The starting design is a helical minibinder of 83 residues, set against a polyketide cyclase/dehydrase.

Target: MREVTVSRVLDASPVVVARWLDPPTIVEAEGSFTVETIDEQGNATVVVASGPGMQLPLRFEERDESIYYTQEGEQGPFSHMETWIDLEDVPSGTRVTIRSSVSLAAPIPFGDRLAAWKRKGELKRALDALVEEFGDVE

Starting binder: DDDDDDDDDDKEIAKIIKEAIKMLKKKIKKVKLTKEEKKLYKELEKVVKENGFENFNFYPDPKALSKILILIVTLFPLIEKQQ

Modelled complex:
């Protein structure tokens, strides 16, 4: 299991950034899967996304002021994936930090390195989408 | 301003993926594929060929590598369930 972390400071307030970061927007910004359905389940949202030959159900929740999401079951590219998006109010705007813990779903040598590489690419794309929307400061 | 630390990762990732494809091909030879598995494997072969991955090019497009990885991860469990 590997952990990856990416971070960027955006030229927007945390409330504005948080409003933009809804579950389907996050999934589309990562750029690997296409949103098919969205199901609200009380304090959680389940997004089902699709890729080649697989469906990826993702459960989104708010945990300790973070956006938290995880792959539900074993139907995604990871045997384990958890992600936290944290928004910190800083003098110049919002520091967005995305942390993810991943393992690859297939028994491939160096599979966790493949999982970390794929996940870091997804998280960098999500941050690039935020920078495109709001502008960055650093 | 560039992400040059990722260039070395992409080279190593390509090597690991090439070995994973070899492992997958060995497993496929020992089983009878369903229609869906044949379709996925043909798509994998197409993406590998279109990106020159069988030529000794160690710098394929990262999006192509990611798609290849998804196809490999999709196929491995399906094939193992037939064994």
């Amino acid at each position: 299991m590997r952990e990856v972390t990416v971070s960027r400071v955006l030229d927007a307030s945390p409330v504005v950034v948080a409003r933009w970061l809804d579950p389907p927007t996050i999934v589309e910004a990562e750029g690997s899967f296409t949103v098919e359905t969205i199901d609200e389940q009380g304090n959680a949202t389940v997004v089902v996304a699709s890729g080649p030959g697989m469906q990826l159900p993702l459960r989104f929740e708010e945990r300790d002021e973070s956006i938290y999401y995880t792959q539900e079951g074993e139907q995604g590219p990871f045997s384990h994936m958890e992600t936290w998006i944290d928004l910190e109010d800083v003098p110049s705007g919002t520091r967005v930090t995305i942390r993810s813990s991943v393992s690859l779903a297939a028994p491939i040598p160096f599979g966790d390195r493949l999982a970390a590489w794929k996940r870091k690419g997804e998280l960098k794309r999500a941050l690039d989408a935020l920078v495109e929307e709001f502008g960055d400061v650093e | 301003d560039d992400d040059d630390d990722d260039d070395d990762d992409d080279k190593e990732i390509a090597k690991i993926i090439k070995e994973a494809i070899k492992m997958l091909k060995k497993k496929i030879k020992k089983v009878k594929l369903t229609k869906e598995e044949k379709k996925l494997y043909k798509e994998l072969e197409k993406v590998v060929k279109e990106n020159g991955f069988e030529n000794f090019n160690f710098y394929p497009d990262p999006k192509a590598l990611s798609k290849i990885l998804i196809l490999i991860v999709t196929l491995f469990p399906l094939i193992e369930k037939q064994q």

The binder's first helix lies along the target's Arg113, Leu114 and Trp117 and reaches the loop around Ile108. Its third helix runs past the target's Trp117 and Lys118 toward Pro52 and Leu104. All structures and outcomes here are computed, not measured. Swapped residues are always the binder's and their contact partners the target's; the baseline is the best design so far.

## Variant 1

Leu69 to Ala shortens a side chain resting on Leu104, Leu114 and Lys118, and Thr74 to Ser trims one that hydrogen-bonds to the Pro52 backbone. The variant underperforms in silico. Ser74 keeps the bond, but Ala69 reaches only Leu114, so lost packing is the likelier cause.

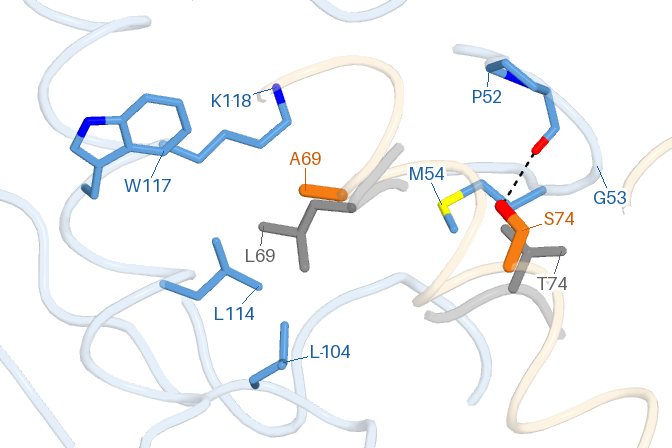
Thr74 to Ser and Leu69 to Ala near target Pro52 and Leu114, with old side chains gray, new ones orange and target residues blue. The close-ups each come from a single predicted structure, whose polar contacts are dashed; only those that persist from model to model count as bonds in the text.

## Variant 2

Asp3, with no steady contact, goes to Leu. Ser66, which touches Trp117 and hydrogen-bonds to Lys118, goes to Pro. Computed binding goes down. Proline stays against Trp117 but loses the bond, and may strain the third helix.

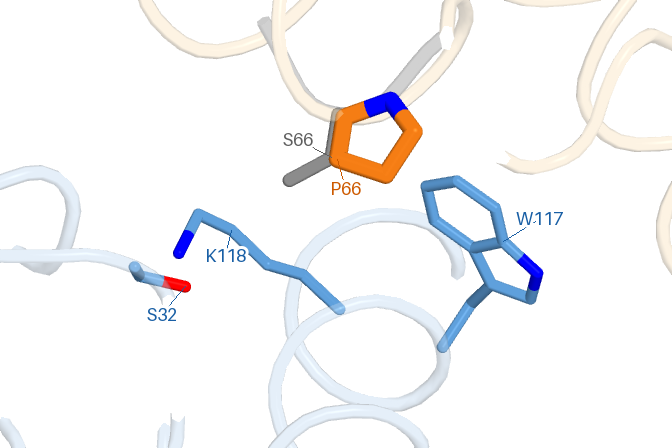
Ser66 to Pro beside target Trp117 and Lys118.

## Variant 3

Leu69 to Glu puts a charge against Leu104 and Lys118, while Leu71 to Phe enlarges a contact with Pro52. The pair is predicted to impair binding severely. Phe71 still meets Pro52. Glu69 forms a salt bridge with Lys118 but leaves Leu114 and approaches the target's Glu122, where repulsion may count against it.

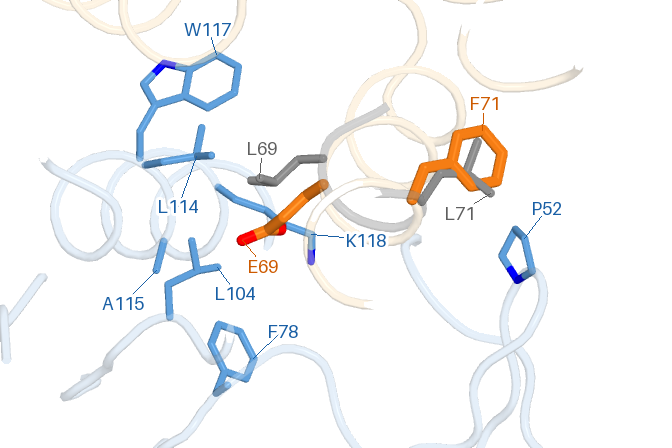
Leu69 to Glu and Leu71 to Phe among target Pro52, Leu104, Leu114 and Lys118.

## Variant 4

Glu12 to Gly removes a side chain lying against Arg113, and Leu65 to Glu charges one on Trp117. Computed binding falls. Glu65 gains a salt bridge to Arg125, but Gly12 makes no steady contact, and binder Asp6 and Asp10 lose their polar links. Glycine may loosen the helix, and glutamate may suit the indole less than leucine does.

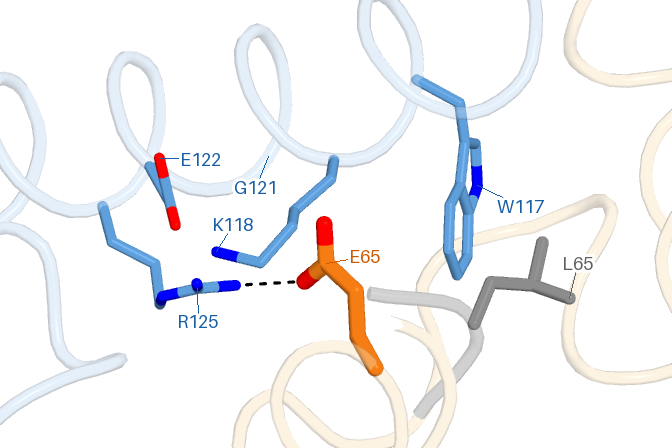
Leu65 to Glu near target Trp117 and Arg125, with the old binder laid onto the new pose.

## Variant 5

Asp9 to Glu lengthens the salt-bridge partner of Arg113, and Leu69 to Phe puts a ring against Leu104, Leu114 and Lys118. This underperforms in silico. Both keep their partners and gain contacts, yet binder Ser66 comes off Trp117, perhaps displaced by the ring.

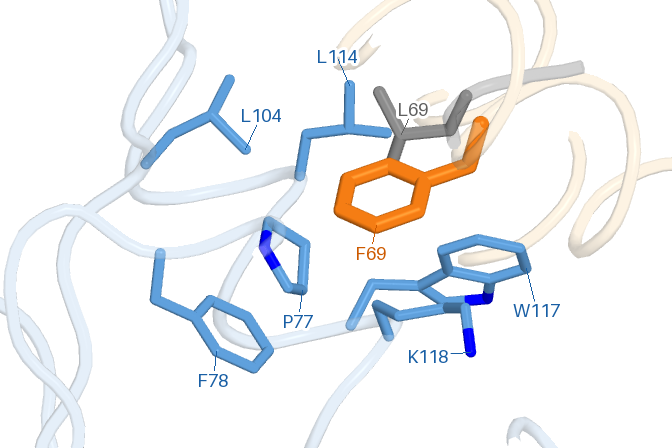
Leu69 to Phe among target Pro77, Leu104, Leu114 and Lys118.

## Variant 6

Met23, which sits on Pro109, goes to Tyr, and Leu69, against Leu114 and its neighbours, again goes to Glu. Computed binding drops sharply. Glu69 keeps its partners and bridges to Lys118, but Tyr23 finds no steady contact and binder Ala20 leaves Ile108. The loosened hold on that loop may contribute.

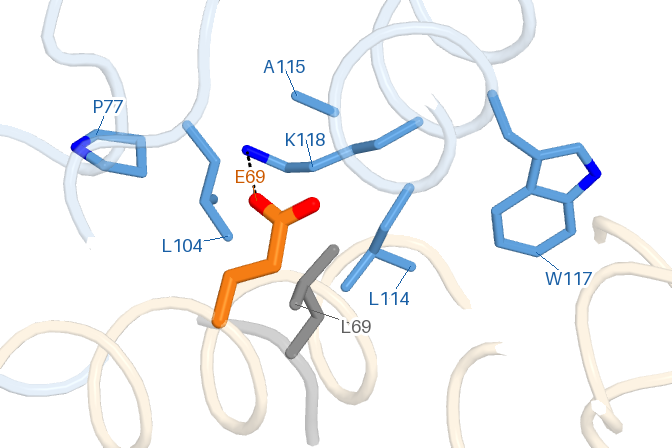
Leu69 to Glu beside target Leu104, Leu114 and Lys118.

## Variant 7

Asp10 to Asn neutralizes a hydrogen-bond partner of Trp117. Ile70 to Gln makes a contact with Phe33, Pro52 and Lys118 polar. The variant outperforms in silico and becomes the baseline. Asn10 keeps its bond, Gln70 hydrogen-bonds to Lys118, and binder Ser66 adds a backbone bond to the same lysine. Better pairing of its amine is a plausible reason, though neither swap is tested alone.

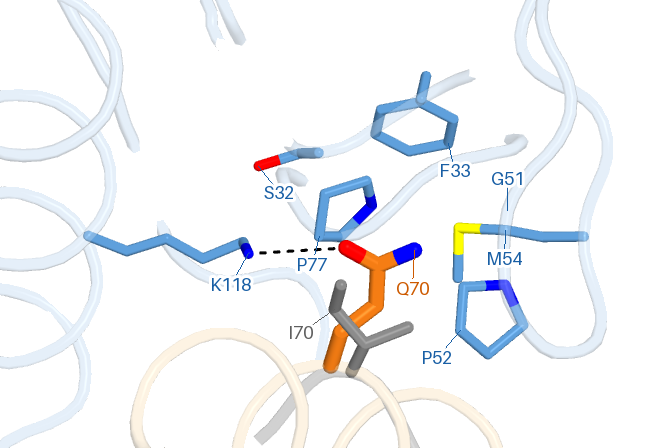
Ile70 to Gln among target Phe33, Pro52, Met54 and Lys118.

## Variant 8

Asp9, bridged to Arg113, goes to Glu, and Ile13, which covers Leu114 and Trp117, goes to Asn. These swaps are predicted to impair binding. Glu9 trades the bridge for contact with Trp117. Asn13 hydrogen-bonds to Arg113, but its amide probably matches the nonpolar patch poorly.

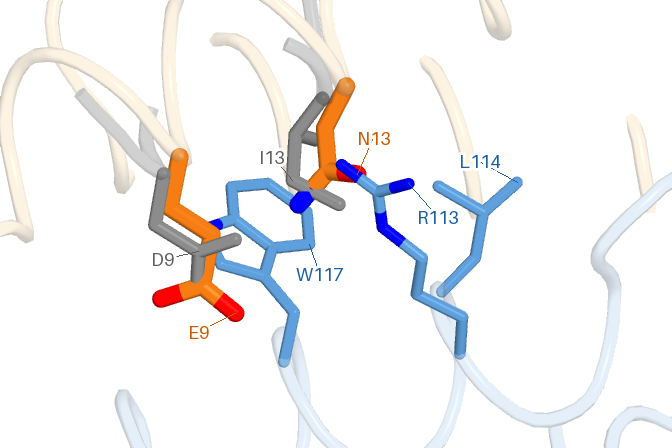
Ile13 to Asn and Asp9 to Glu beside target Arg113, Leu114 and Trp117.

## Variant 9

Ile13 to Asn, over Leu114 and Trp117, now comes with Glu12 to Lys, against Arg113. Computed binding again goes down. Asn13 sits as before, and Lys12 brings a positive charge near the arginine. The shared loss of isoleucine makes position 13 the stronger suspect.

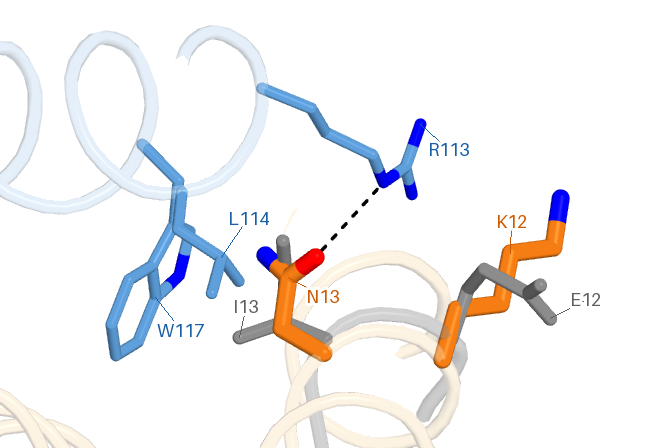
Ile13 to Asn and Glu12 to Lys beside target Arg113, Leu114 and Trp117.

## Variant 10

Phe76 to Tyr adds a hydroxyl to the ring on Ala106 and Ile108. Binder Pro77, which only grazes Ala106, goes to Arg. The pair is predicted to improve binding, and both swaps join the baseline. Tyr76 keeps the same partners and Arg77 just brushes Glu74 and Ala105, so contacts explain little. Removing a helical proline may help, as may a positive charge near the target's Glu74.

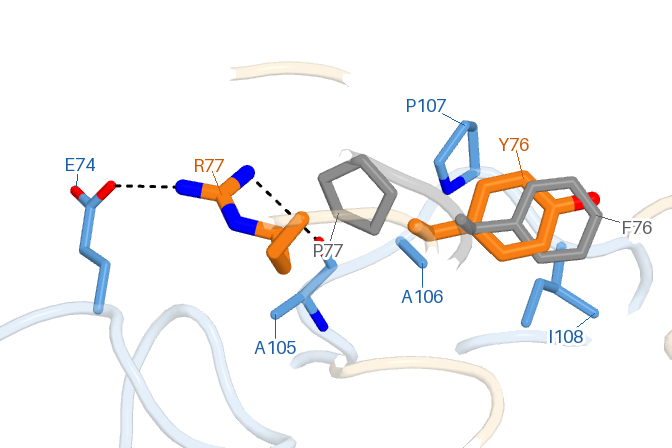
Phe76 to Tyr and Pro77 to Arg near target Glu74, Ala106 and Ile108.

## Variant 11

Glu36, on the second helix and hardly reaching Gly53, goes to Arg. Ser66, on Trp117 and bonded to Lys118, goes to Phe. The variant underperforms badly in silico. Arg36 bonds to the Gly53 backbone and Phe66 spreads to Gly121 and Arg125, but position 66 loses its bonds to Lys118, which likely matter more.

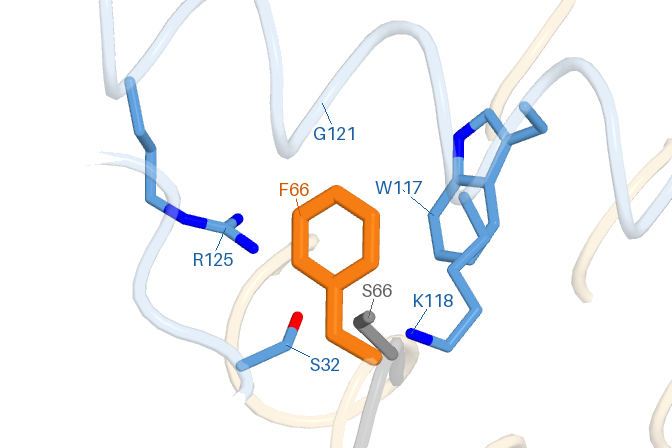
Ser66 to Phe against target Trp117, Lys118, Gly121 and Arg125.

## Variant 12

Asp6 to Glu lengthens the salt-bridge partner of Lys124, and Leu69 to Phe enlarges the contact with Leu114 and Lys118. Computed binding falls steeply. The bridge survives and Phe69 reaches Leu104, but binder Val73 loses Leu104 and Ala105, and Ser66 its backbone bond. The ring seems to crowd its neighbours.

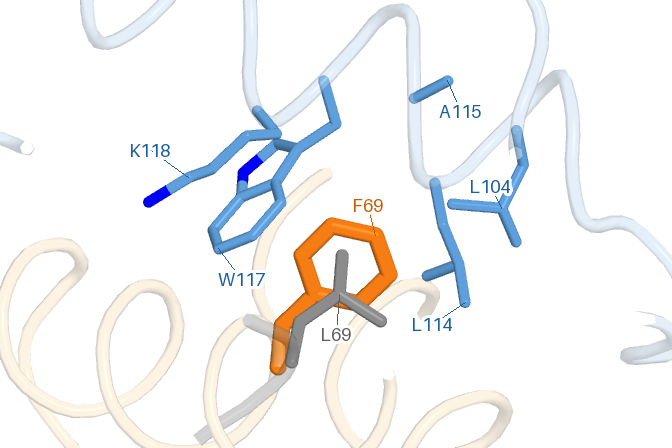
Leu69 to Phe among target Leu104, Leu114 and Lys118.

## Variant 13

Leu33 to Met alters a loop residue with no steady contact, and Ser66 to Phe again replaces a hydrogen-bond partner of Lys118. The predicted cost to binding is large. Met33 stays clear of the target, Phe66 makes no bond to Lys118, and binder Leu40 and Leu71 leave Pro52. The repeat points to position 66.

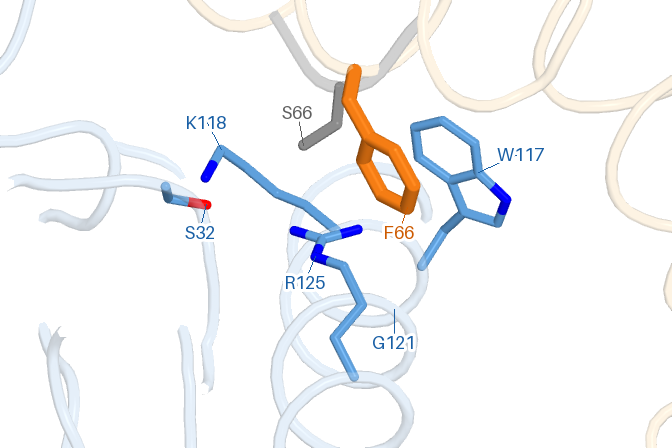
Ser66 to Phe against target Trp117, Lys118 and Gly121.

## Variant 14

Asp6, bridged to Lys124, goes to Glu, and Glu12, against Arg113, goes to Lys. Computed binding is about unchanged, and the baseline stays. Glu6 holds the bridge, while Lys12 sits near the arginine at no evident cost. This suggests that Asn13 and Phe69 drove the losses in variants 9 and 12.

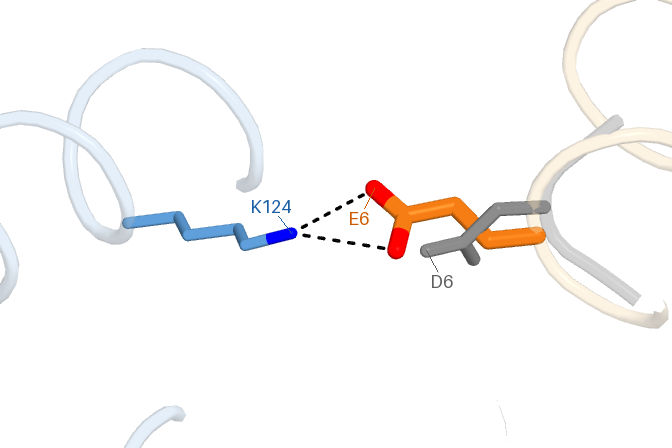
Asp6 to Glu beside target Lys124.

## Variant 15

Ile13 to Asn and Leu65 to Gln replace hydrophobic contacts on Trp117, the former also on Leu114. The result underperforms by a wide margin in silico. Both amides stay in contact, but binder Asn10 loses its bond to Trp117 and Asp6 its bridge. The indole appears to prefer nonpolar company at these positions.

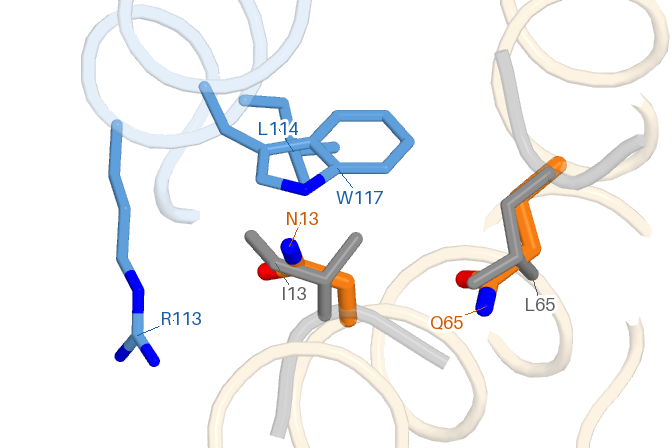
Ile13 to Asn and Leu65 to Gln around target Leu114 and Trp117.

## Variant 16

Ile13 to Trp adds bulk over Leu114 and Trp117, and Leu40 to Tyr does so over Pro52 and Gly53. Computed binding goes far down. Trp13 extends to Phe110 and Arg113, and Tyr40 bonds to the Gly53 backbone. However, binder Asp9 and Glu12 lose Arg113 and Ile16 loses Leu114, as if the larger ring were wedging the first helix aside.

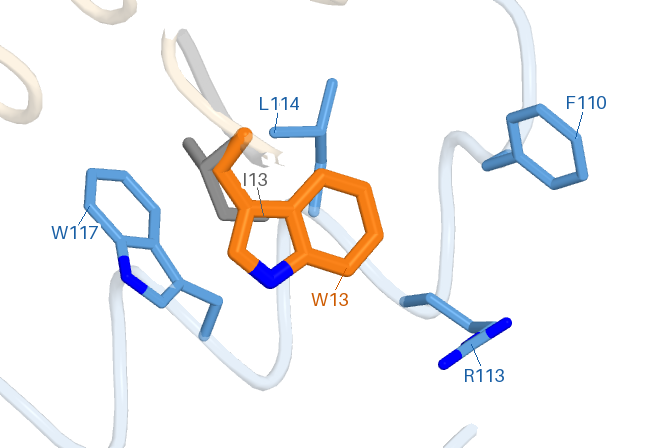
Ile13 to Trp against target Phe110, Arg113, Leu114 and Trp117.

## Variant 17

Asn10, hydrogen-bonded to Trp117, goes to Leu, and Leu69, on Leu114 and Lys118, goes to Glu. In silico the variant comes out about level, and it is not kept. Leu10 lies against Trp117, and Glu69 retains its partners while bridging to Lys118. Glutamate is therefore not always costly here: Leu10 may compensate, or the changed baseline may accommodate it better.

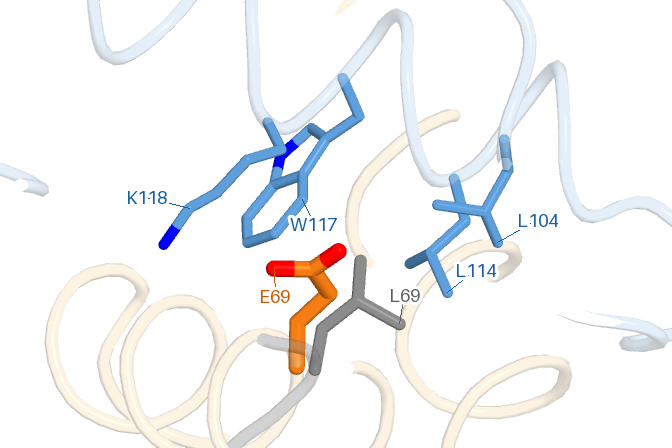
Leu69 to Glu beside target Leu114 and Lys118.

## Variant 18

Ser66, on Trp117 and bonded to Lys118, goes to Pro, and Lys81, with no steady contact, goes to Val. The pair is predicted to impair binding greatly. Val81 stays off the target, while Pro66 keeps only Trp117 and binder Asp6 loses Lys124. The missing bonds to Lys118 are again a likely cause.

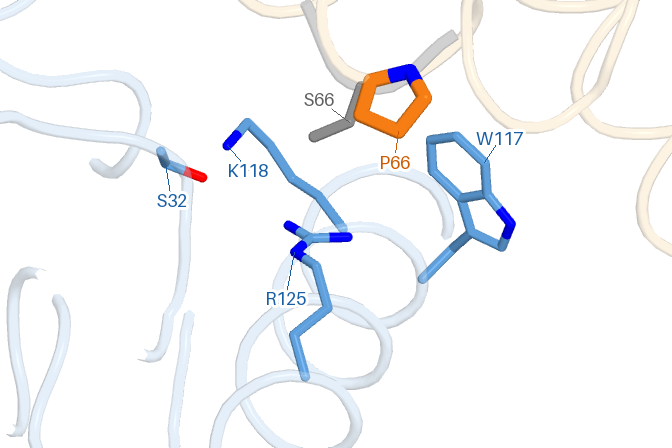
Ser66 to Pro beside target Trp117 and Lys118.

## What this target wants

The best design is variant 10, carrying Asp10 to Asn, Ile70 to Gln, Phe76 to Tyr and Pro77 to Arg. It outperforms the start in silico, with a confidently predicted interface.

Final binder: DDDDDDDDDNKEIAKIIKEAIKMLKKKIKKVKLTKEEKKLYKELEKVVKENGFENFNFYPDPKALSKILQLIVTLYRLIEKQQ

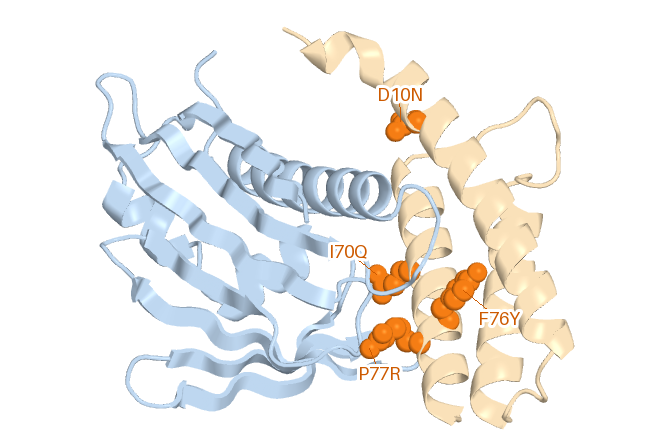
The final complex, with the target pale blue, the binder pale orange and side chains that differ from the start as orange spheres.

The predictions favor medium-sized aliphatic side chains around the target's Leu114 and Trp117, supplied by binder Ile13, Leu65 and Leu69. For the target's Lys118 they favor neutral hydrogen-bond partners: a small serine at 66 and, less certainly, glutamine at 70. Binder Ala20, Met23, Val73 and an aromatic at 76 cover the target's stretch from Leu104 to Pro109, while acids at 6 and 9 pair with Lys124 and Arg113. Positions 10 and 12 look more permissive.

They disfavor proline or phenylalanine at 66, asparagine or tryptophan at 13, polar residues at 65, and alanine or phenylalanine at 69, where glutamate is risky. Since swaps always come in pairs, these preferences are inferences, firmest where they recur. A bigger ring or an extra salt bridge is no guarantee of better computed binding, particularly when neighbouring contacts give way.